# Editing a Minibinder Against an SMI1/KNR4 Family Protein

The target is an SMI1/KNR4 family protein from Pseudomonadota.

Target sequence: MSPVPASEIDSLEQRLGCAIPPLLRTYHEHIGTLELAETLCSVQPASYVAIEPLIDAYPGITDLLEDLPDSDELRNLVDQLIAFGDYLGNGNLWCFHRVTGEVWYFDHDCPPMLTQMFSDVGQYLDLIMFKCLLTVHGEEDNEEMLREKLGDALVEKWMY

Starting binder sequence: MTEEDKKEVPFLLKLFNKLVKKAKELQKDEFEDDDDDIEDELKETKEELYEIYEEIRELLSKQ

Co-folded model of the target and the binder:
């Protein structure tokens, strides 16, 4: 893993039509690919997920949207989300909102399809680091601590 | 957050990432070799990780 040149991140932002969240940019400029707590996020299209619009990252979402009644709000939201990472390689994706920087979780399998998890990438990174601490202490299954940190609804969405 | 704090965040993130990897390697070495020095180093690494995590959280909360 290598730090990403600023010029590559600039090129990515030009293709996206928006900036990536500053903390996410900082991480990639100084460290590179985030591969912690079974989450993979990479500016470079290396392995599983590139940073790209959600509709490009999971093209089948167009079929899911066509089947949903009263889905105009959901379609508008999907258009604003940029996938930036996966979890366990299971087809679910972490996304940020291009305008607000809020972090959403895309679940391809279990409703609701989109859940707002965090107000910003800083909270996302806090969770990732917290899970790393749990793992190195042999506490990766400590659901009570995760529920205290996230609340029950979010833990059930992300952990399972 | 001061300008010094802003420079410290990427350094601490880089250190956190490095120490997570170190802890995982030490856990592997401890399983293969029951050495008290490896156990002590793993314990110290875990303690340092927690301190760095809390420092990053504190710095980010100043924004």
């Amino acid at each position: 893993m290598s730090p990403v040149p600023a010029s590559e991140i600039d090129s990515l932002e030009q293709r996206l039509g928006c900036a990536i969240p500053p903390l996410l940019r900082t991480y990639h400029e100084h460290i590179g690919t985030l591969e912690l707590a079974e989450t993979l996020c990479s500016v470079q299209p290396a392995s599983y997920v590139a940073i790209e619009p959600l509709i490009d990252a999971y093209p089948g979402i167009t079929d899911l949207l066509e089947d949903l009644p009263d889905s105009d709000e959901l379609r508008n939201l999907v258009d604003q989300l940029i996938a930036f990472g996966d979890y366990l390689g299971n087809g679910n994706l972490w996304c940020f909102h291009r305008v607000t920087g809020e972090v959403w979780y895309f679940d391809h399998d279990c409703p609701p399809m989109l859940t707002q998890m965090f107000s910003d990438v800083g909270q996302y990174l806090d969770l990732i680091m917290f899970k790393c601490l749990l793992t190195v202490h042999g506490e990766e299954d400590n659901e009570e601590m995760l529920r205290e940190k996230l609340g029950d609804a979010l833990v059930e969405k992300w952990m399972y | 957050m001061t300008e010094e704090d802003k420079k410290e965040v990427p350094f601490l993130l880089k250190l956190f990432n490095k120490l997570v990897k170190k802890a995982k390697e030490l856990q592997k070495d401890e399983f293969e070799d029951d050495d008290d020095d490896i156990e002590d180093e793993l314990k110290e690494t875990k303690e340092e990780l927690y301190e760095i995590y809390e420092e990053i959280r504190e710095l980010l909360s100043k924004q």

All structures and binding effects described here are computed predictions rather than measurements.

## Methionine in place of Leu49, tryptophan in place of Tyr53, valine in place of Ile56

This candidate is far inferior to the starting design by the score. The binder's Tyr53 hydrogen-bonds to target Asp126 and Lys149, whereas tryptophan keeps only the Asp126 bond. That may outweigh Met49's closer packing against target Leu133 and Val136. Val56 still meets target Met129.

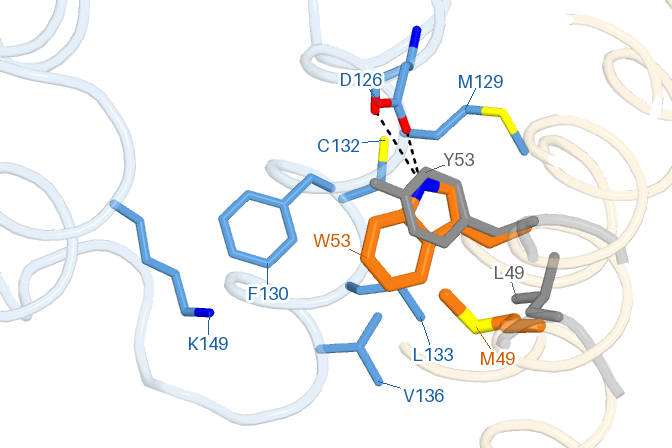
Tryptophan in place of Tyr53 and methionine in place of Leu49 (old gray, new orange), with target Asp126, Leu133 and Lys149 (blue). In every panel, a dashed line is a polar contact in that particular model; a bond that most other predictions lack is treated as absent in the text.

## Isoleucine in place of Val9, tyrosine in place of Phe11, leucine in place of Arg57

The modelled interaction gets stronger, making this the incumbent on which further edits build. Leu57 still rests against target Asp126, giving up arginine's salt bridge but removing a positive charge near target Lys149. Relieved repulsion is a plausible cause, since binder positions 9 and 11 hardly engage the target.

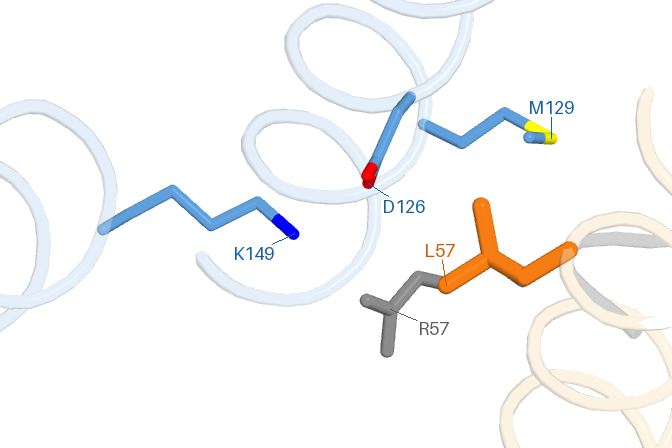
Leucine in place of Arg57, beside target Asp126 and Lys149.

## Leucine in place of Gln27, arginine in place of Leu49, asparagine in place of Tyr53

A large predicted loss follows, and the binder cannot be placed reliably. Leucine's side chain cannot reproduce Gln27's hydrogen bonds to the target backbone, arginine brings charge toward target Val136, and asparagine lacks Tyr53's broad ring. Any of these could be responsible.

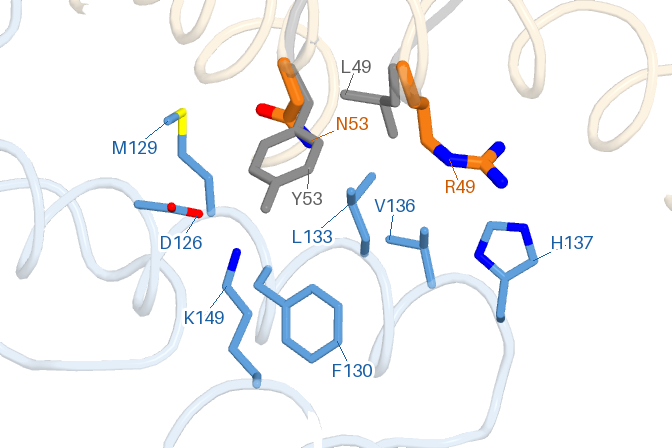
Asparagine in place of Tyr53 and arginine in place of Leu49, overlaid on the earlier pose near target Met129 and Val136.

## Leucine in place of Asn17, methionine in place of Gln27, arginine in place of Leu57

By the score this is roughly a tie, so the incumbent stays. Leu17 gives up a hydrogen bond to target Tyr27 and adds contact with target Thr39. Met27 loses the backbone bonds, while Arg57 restores both the salt bridge and the nearby like charge. These effects may cancel.

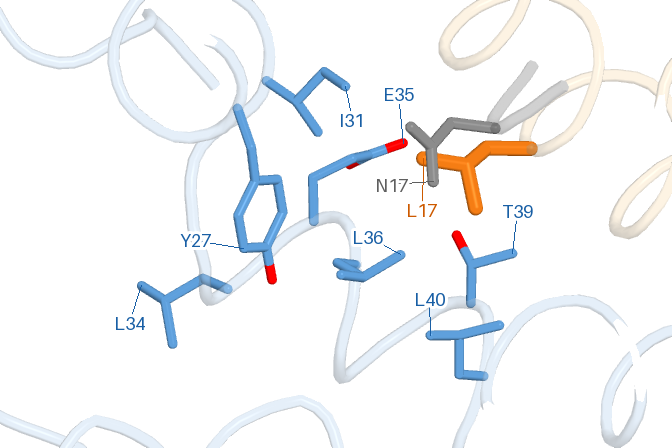
Leucine in place of Asn17, near target Tyr27, Leu36 and Thr39.

## Alanine in place of Leu49, phenylalanine in place of Tyr53, isoleucine in place of Leu57

The modelled interaction becomes much weaker, with no dependable arrangement. Phenylalanine lacks the hydroxyl that bonds to target Asp126 and Lys149, and alanine offers target Val136 less surface. The hydroxyl may matter, but it is not tested alone.

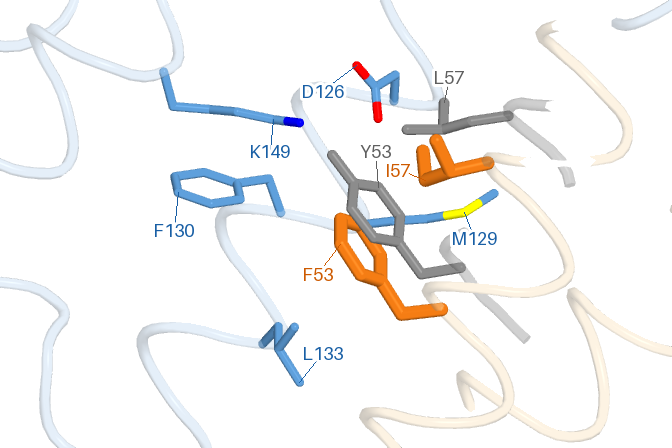
Phenylalanine in place of Tyr53 and isoleucine in place of Leu57, near target Asp126 and Lys149.

## Alanine in place of Pro10, asparagine in place of Lys14, isoleucine in place of Lys24, methionine in place of Tyr50

Predicted binding is essentially unchanged, and the edits are dropped. Ala10 keeps target His30 but loses target Thr26, while position 14 moves from target His30 to Ile31. Binder positions 24 and 50 remain peripheral, which may explain their tolerance.

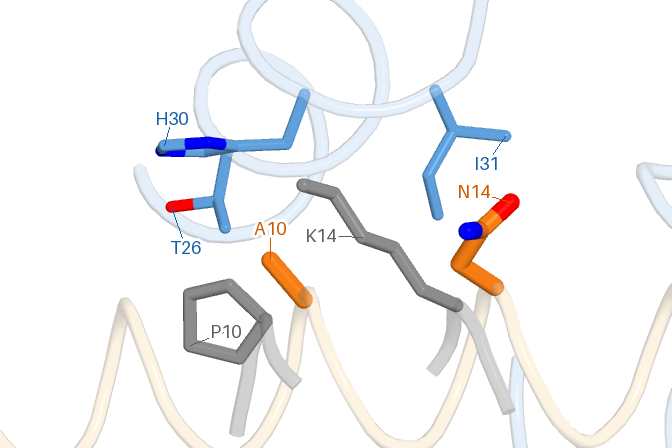
Alanine in place of Pro10 and asparagine in place of Lys14, near target His30 and Ile31.

## Histidine in place of Leu13, methionine in place of Lys46 and Leu57

This candidate is far inferior by the score. The binder shifts: position 13 leaves target Leu125 for His30, position 46 loses target His137, and position 57 leaves target Asp126 for Leu23. A polar ring at a hydrophobic contact may drive the rearrangement.

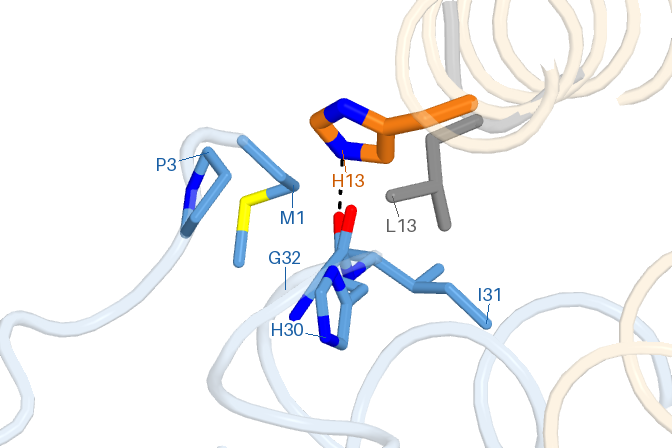
Histidine in place of Leu13, near target His30 and Ile31, with the old binder overlaid on the new pose.

## Methionine in place of Ala23 and Lys24, arginine in place of Lys46

The result is a predicted loss that the contacts do not explain. Met23 still meets target Val136, Met24 reaches target Leu36, and Arg46 exchanges packing against target Val136 for a hydrogen bond to its backbone.

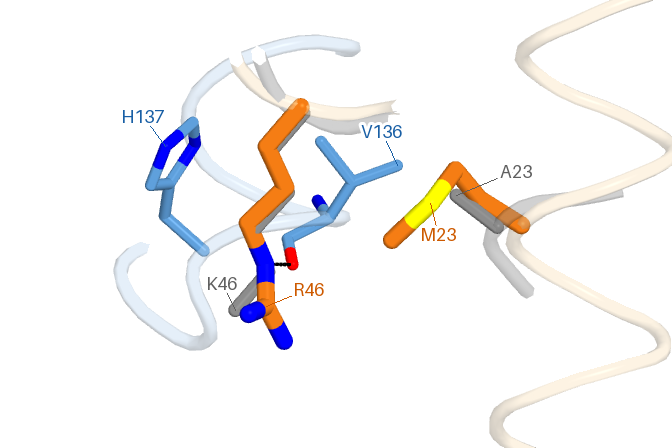
Arginine in place of Lys46 and methionine in place of Ala23, beside target Val136 and His137.

## Glutamate in place of Phe16, leucine in place of Lys46, methionine in place of Tyr53 and Leu57

The modelled interaction weakens sharply, leaving the binder's position uncertain. In the incumbent, Phe16 covers target Met129, Cys132 and Leu133, a nonpolar patch where burying a carboxylate should be costly. Removing Tyr53's ring and hydroxyl may compound the damage.

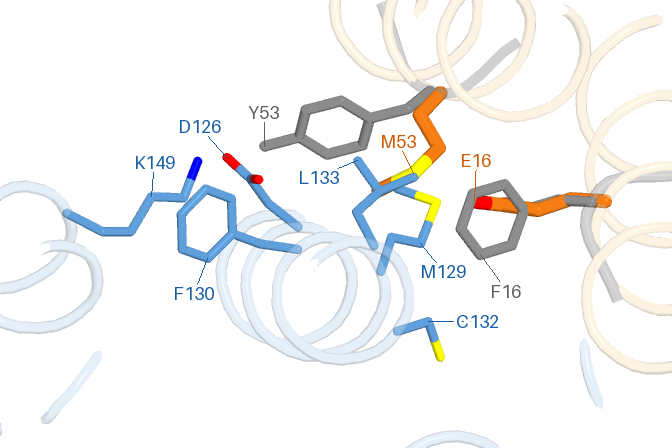
Methionine in place of Tyr53 and glutamate in place of Phe16, overlaid on the earlier pose near target Met129 and Leu133.

## Histidine in place of Pro10, tyrosine in place of Phe16, tryptophan in place of Leu49

The predicted loss is large, and no trustworthy complex emerges. Every edit adds bulk. Tyrosine may push a hydroxyl into the nonpolar patch beneath Phe16, and tryptophan may not fit where Leu49 meets target Val136.

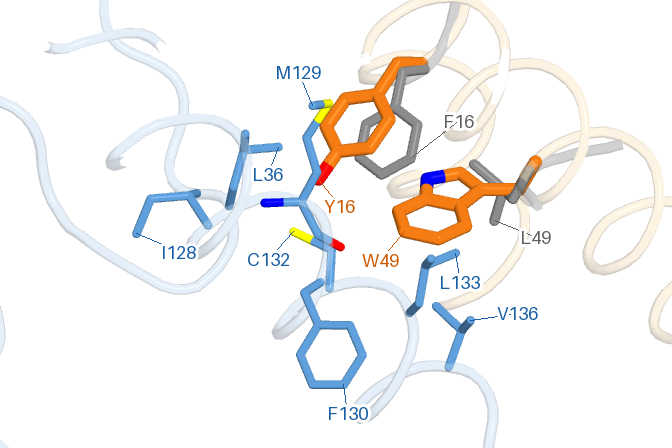
Tyrosine in place of Phe16 and tryptophan in place of Leu49, overlaid on the earlier pose near target Cys132 and Val136.

## Histidine in place of Lys14, arginine in place of Gln27 and Lys46

Superior by the score, this candidate becomes the incumbent. Gln27 bonds to the backbones of target Thr135 and Val136; after the edits, Arg27 takes the former and Arg46 the latter. Arginine's hydrogen-bond donors plausibly suit the exposed carbonyls at this helix end. Position 14 also moves from target His30 to Ile31, so credit cannot be assigned.

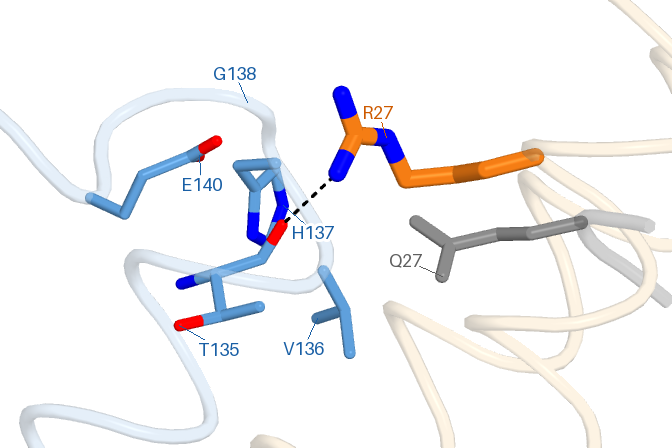
Arginine in place of Gln27, beside target Thr135 and Val136.

## Isoleucine in place of Lys7, valine in place of Leu49, methionine in place of Tyr50

The modelled interaction holds about level, and the incumbent remains. Ile7 preserves contact with target His30. Val49 leaves target Val136 and joins Met50 against target Leu133, which the binder's Phe16 releases. Packing seems merely redistributed, and a new salt bridge from Arg27 to target Glu140 brings no evident net benefit.

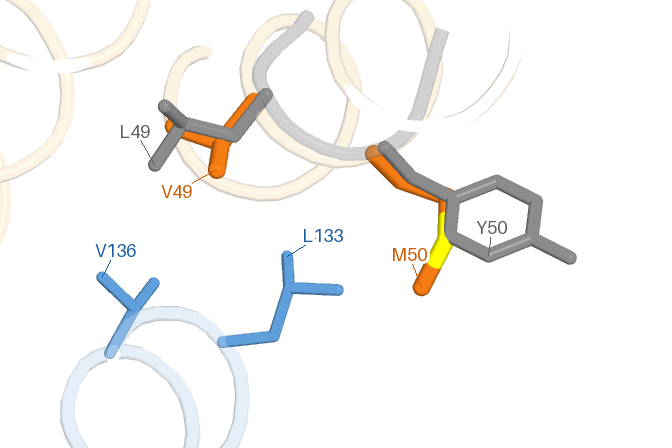
Valine in place of Leu49 and methionine in place of Tyr50, beside target Leu133 and Val136.

## Isoleucine in place of Lys7, alanine in place of Pro10, lysine in place of Asn17, methionine in place of Leu60

These edits yield a predicted gain and are all carried forward. Ile7 spans target Thr26 as well as His30, and the binder's Met1 and Lys6 now reach target Leu23. Ala10 and Met60 keep their predecessors' partners, while Lys17 loses a hydrogen bond to the backbone of target Glu35. Broader packing by the binder's N-terminus may account for the gain.

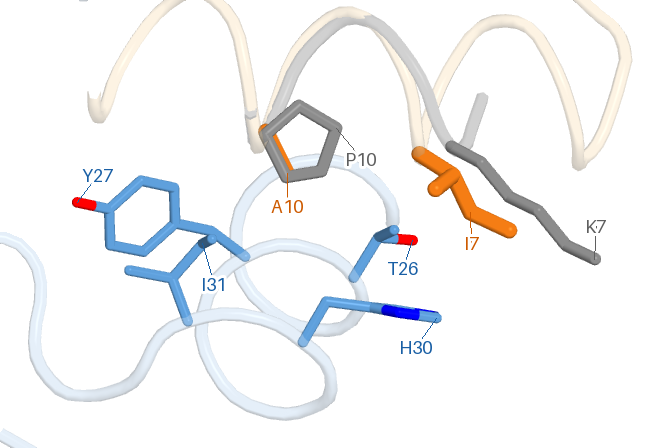
Alanine in place of Pro10 and isoleucine in place of Lys7, near target Thr26, Tyr27 and His30.

## Glutamate in place of Leu13, valine in place of Phe16, serine in place of Lys17

The candidate is far inferior by the score and has no reliable placement. The incumbent's Leu13 lies against target Tyr27 and Met129, where a charge is probably unwelcome. Valine is also likely too short to cover Phe16's patch.

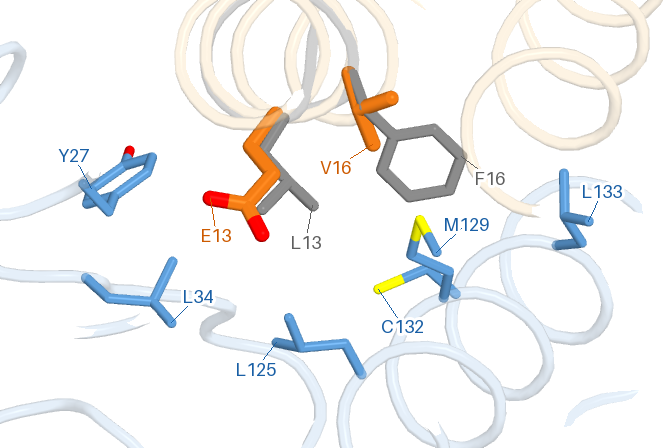
Glutamate in place of Leu13 and valine in place of Phe16, overlaid on the earlier pose near target Tyr27 and Met129.

## Methionine in place of Tyr11, glutamine in place of Arg27, tryptophan in place of Leu49

A large predicted loss leaves the binding geometry unresolved. Glutamine at position 27 serves earlier incumbents, so suspicion falls more on tryptophan crowding target Val136, or on removing Tyr11's ring from target His30 and Ile31.

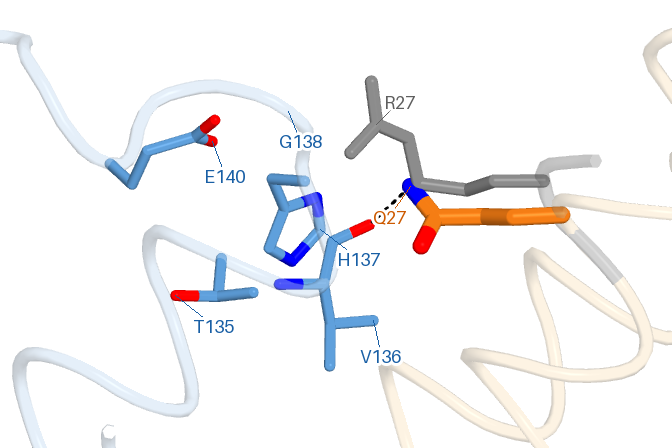
Glutamine in place of Arg27, beside target Thr135 and Val136.

## Alanine in place of Tyr11, tyrosine in place of Phe16 and Leu49

The modelled interaction gets far weaker, and the new contacts cannot be trusted. Alanine removes the ring lying against target His30 and Ile31, while both tyrosines add bulk and polarity at nonpolar contacts. Poor fit at positions 16 and 49 is again plausible but unproven.

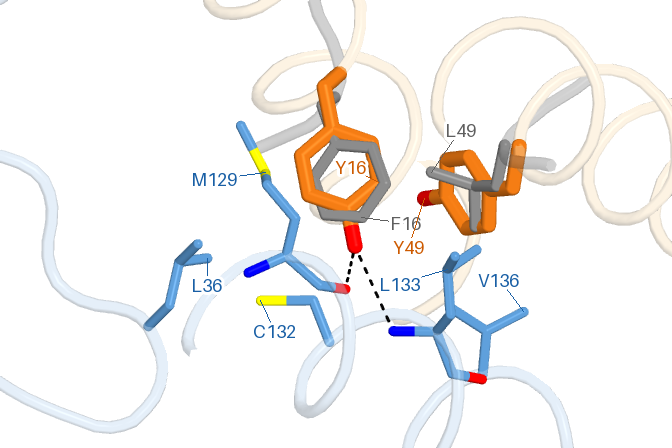
Tyrosine in place of Phe16 and Leu49, near target Met129, Leu133 and Val136.

## Tryptophan in place of Ala10, methionine in place of Leu13, glutamine in place of Met60

By the score, this candidate is greatly inferior. Position 10 leaves target Thr26 and Tyr27 for His30, and the binder shifts, detaching its Met1 and Lys6. Tryptophan's bulk may force that movement. Met13 adds contact with target Leu36 and Gln60 bonds to target Tyr27, apparently without compensating.

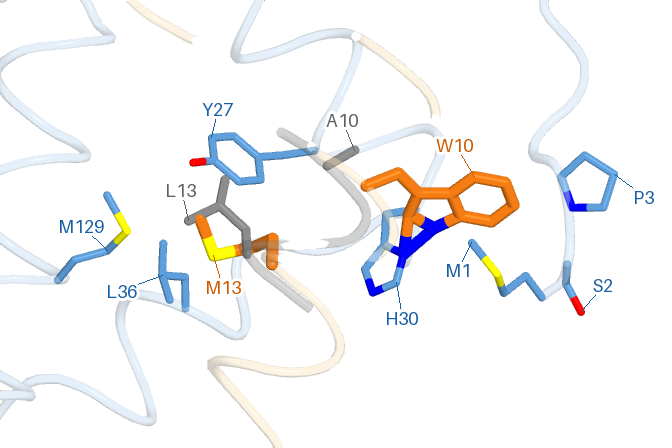
Methionine in place of Leu13 and tryptophan in place of Ala10, near target Tyr27, His30 and Met129.

## Leucine in place of Ile9, glycine in place of Ala10, valine in place of Tyr53

The outcome is a predicted loss. Val53 retains target Met129 and Leu133 but cannot hydrogen-bond to target Asp126 or Lys149. The binder shifts, position 9 moves from target Leu23 to Thr26, and Gly10 only grazes the surface. Both lost bonds and looser N-terminal packing may contribute.

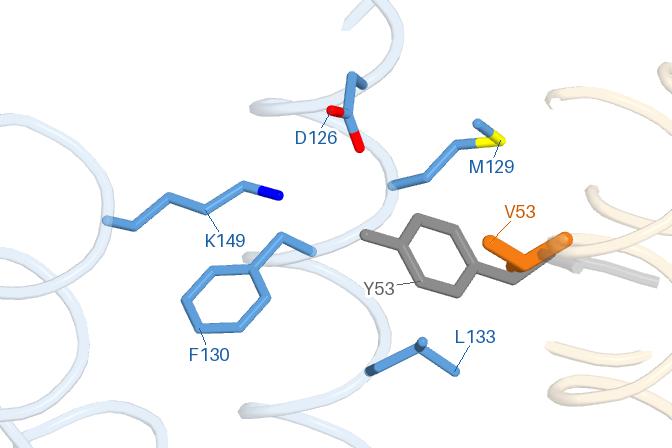
Valine in place of Tyr53, near target Asp126, Met129 and Lys149.

## The final design and what the target favors

The best design, far superior to the start by the score, carries Ile7, Ile9, Ala10, Tyr11, His14, Lys17, Arg27, Arg46, Leu57 and Met60, and its interface is confidently predicted.

Final binder sequence: MTEEDKIEIAYLLHLFKKLVKKAKELRKDEFEDDDDDIEDELKETREELYEIYEEILELMSKQ

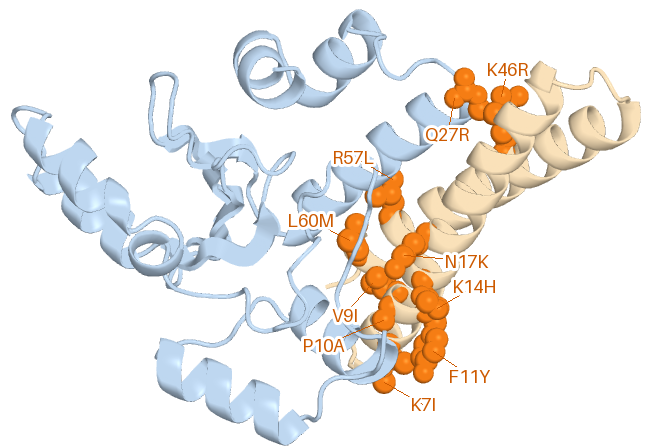
The final complex, with the target pale blue, the binder pale orange and side chains that differ from the start as orange spheres.

Because edits always come in groups, preferences at single positions are inferences. The predictions favor a hydrophobic center, with binder Leu13 and Phe16 over target Met129 and its neighbors, and a modest aliphatic residue, leucine or valine, at position 49. Beside it they favor Tyr53, whose ring packs while its hydroxyl bonds to target Asp126 and Lys149; every candidate replacing it is inferior by the score.

At the edges, the predictions favor arginines at binder positions 27 and 46 for the backbone of target Thr135 and Val136, and possibly neutral leucine at 57. Isoleucine at 7, a compact residue at 10 and tyrosine at 11 appear to suit the target helix from Thr26 to Ile31, with leucine or methionine at 60 covering target Leu23. They disfavor charged or polar residues at binder positions 13 and 16, and large aromatic rings at 10 and 49.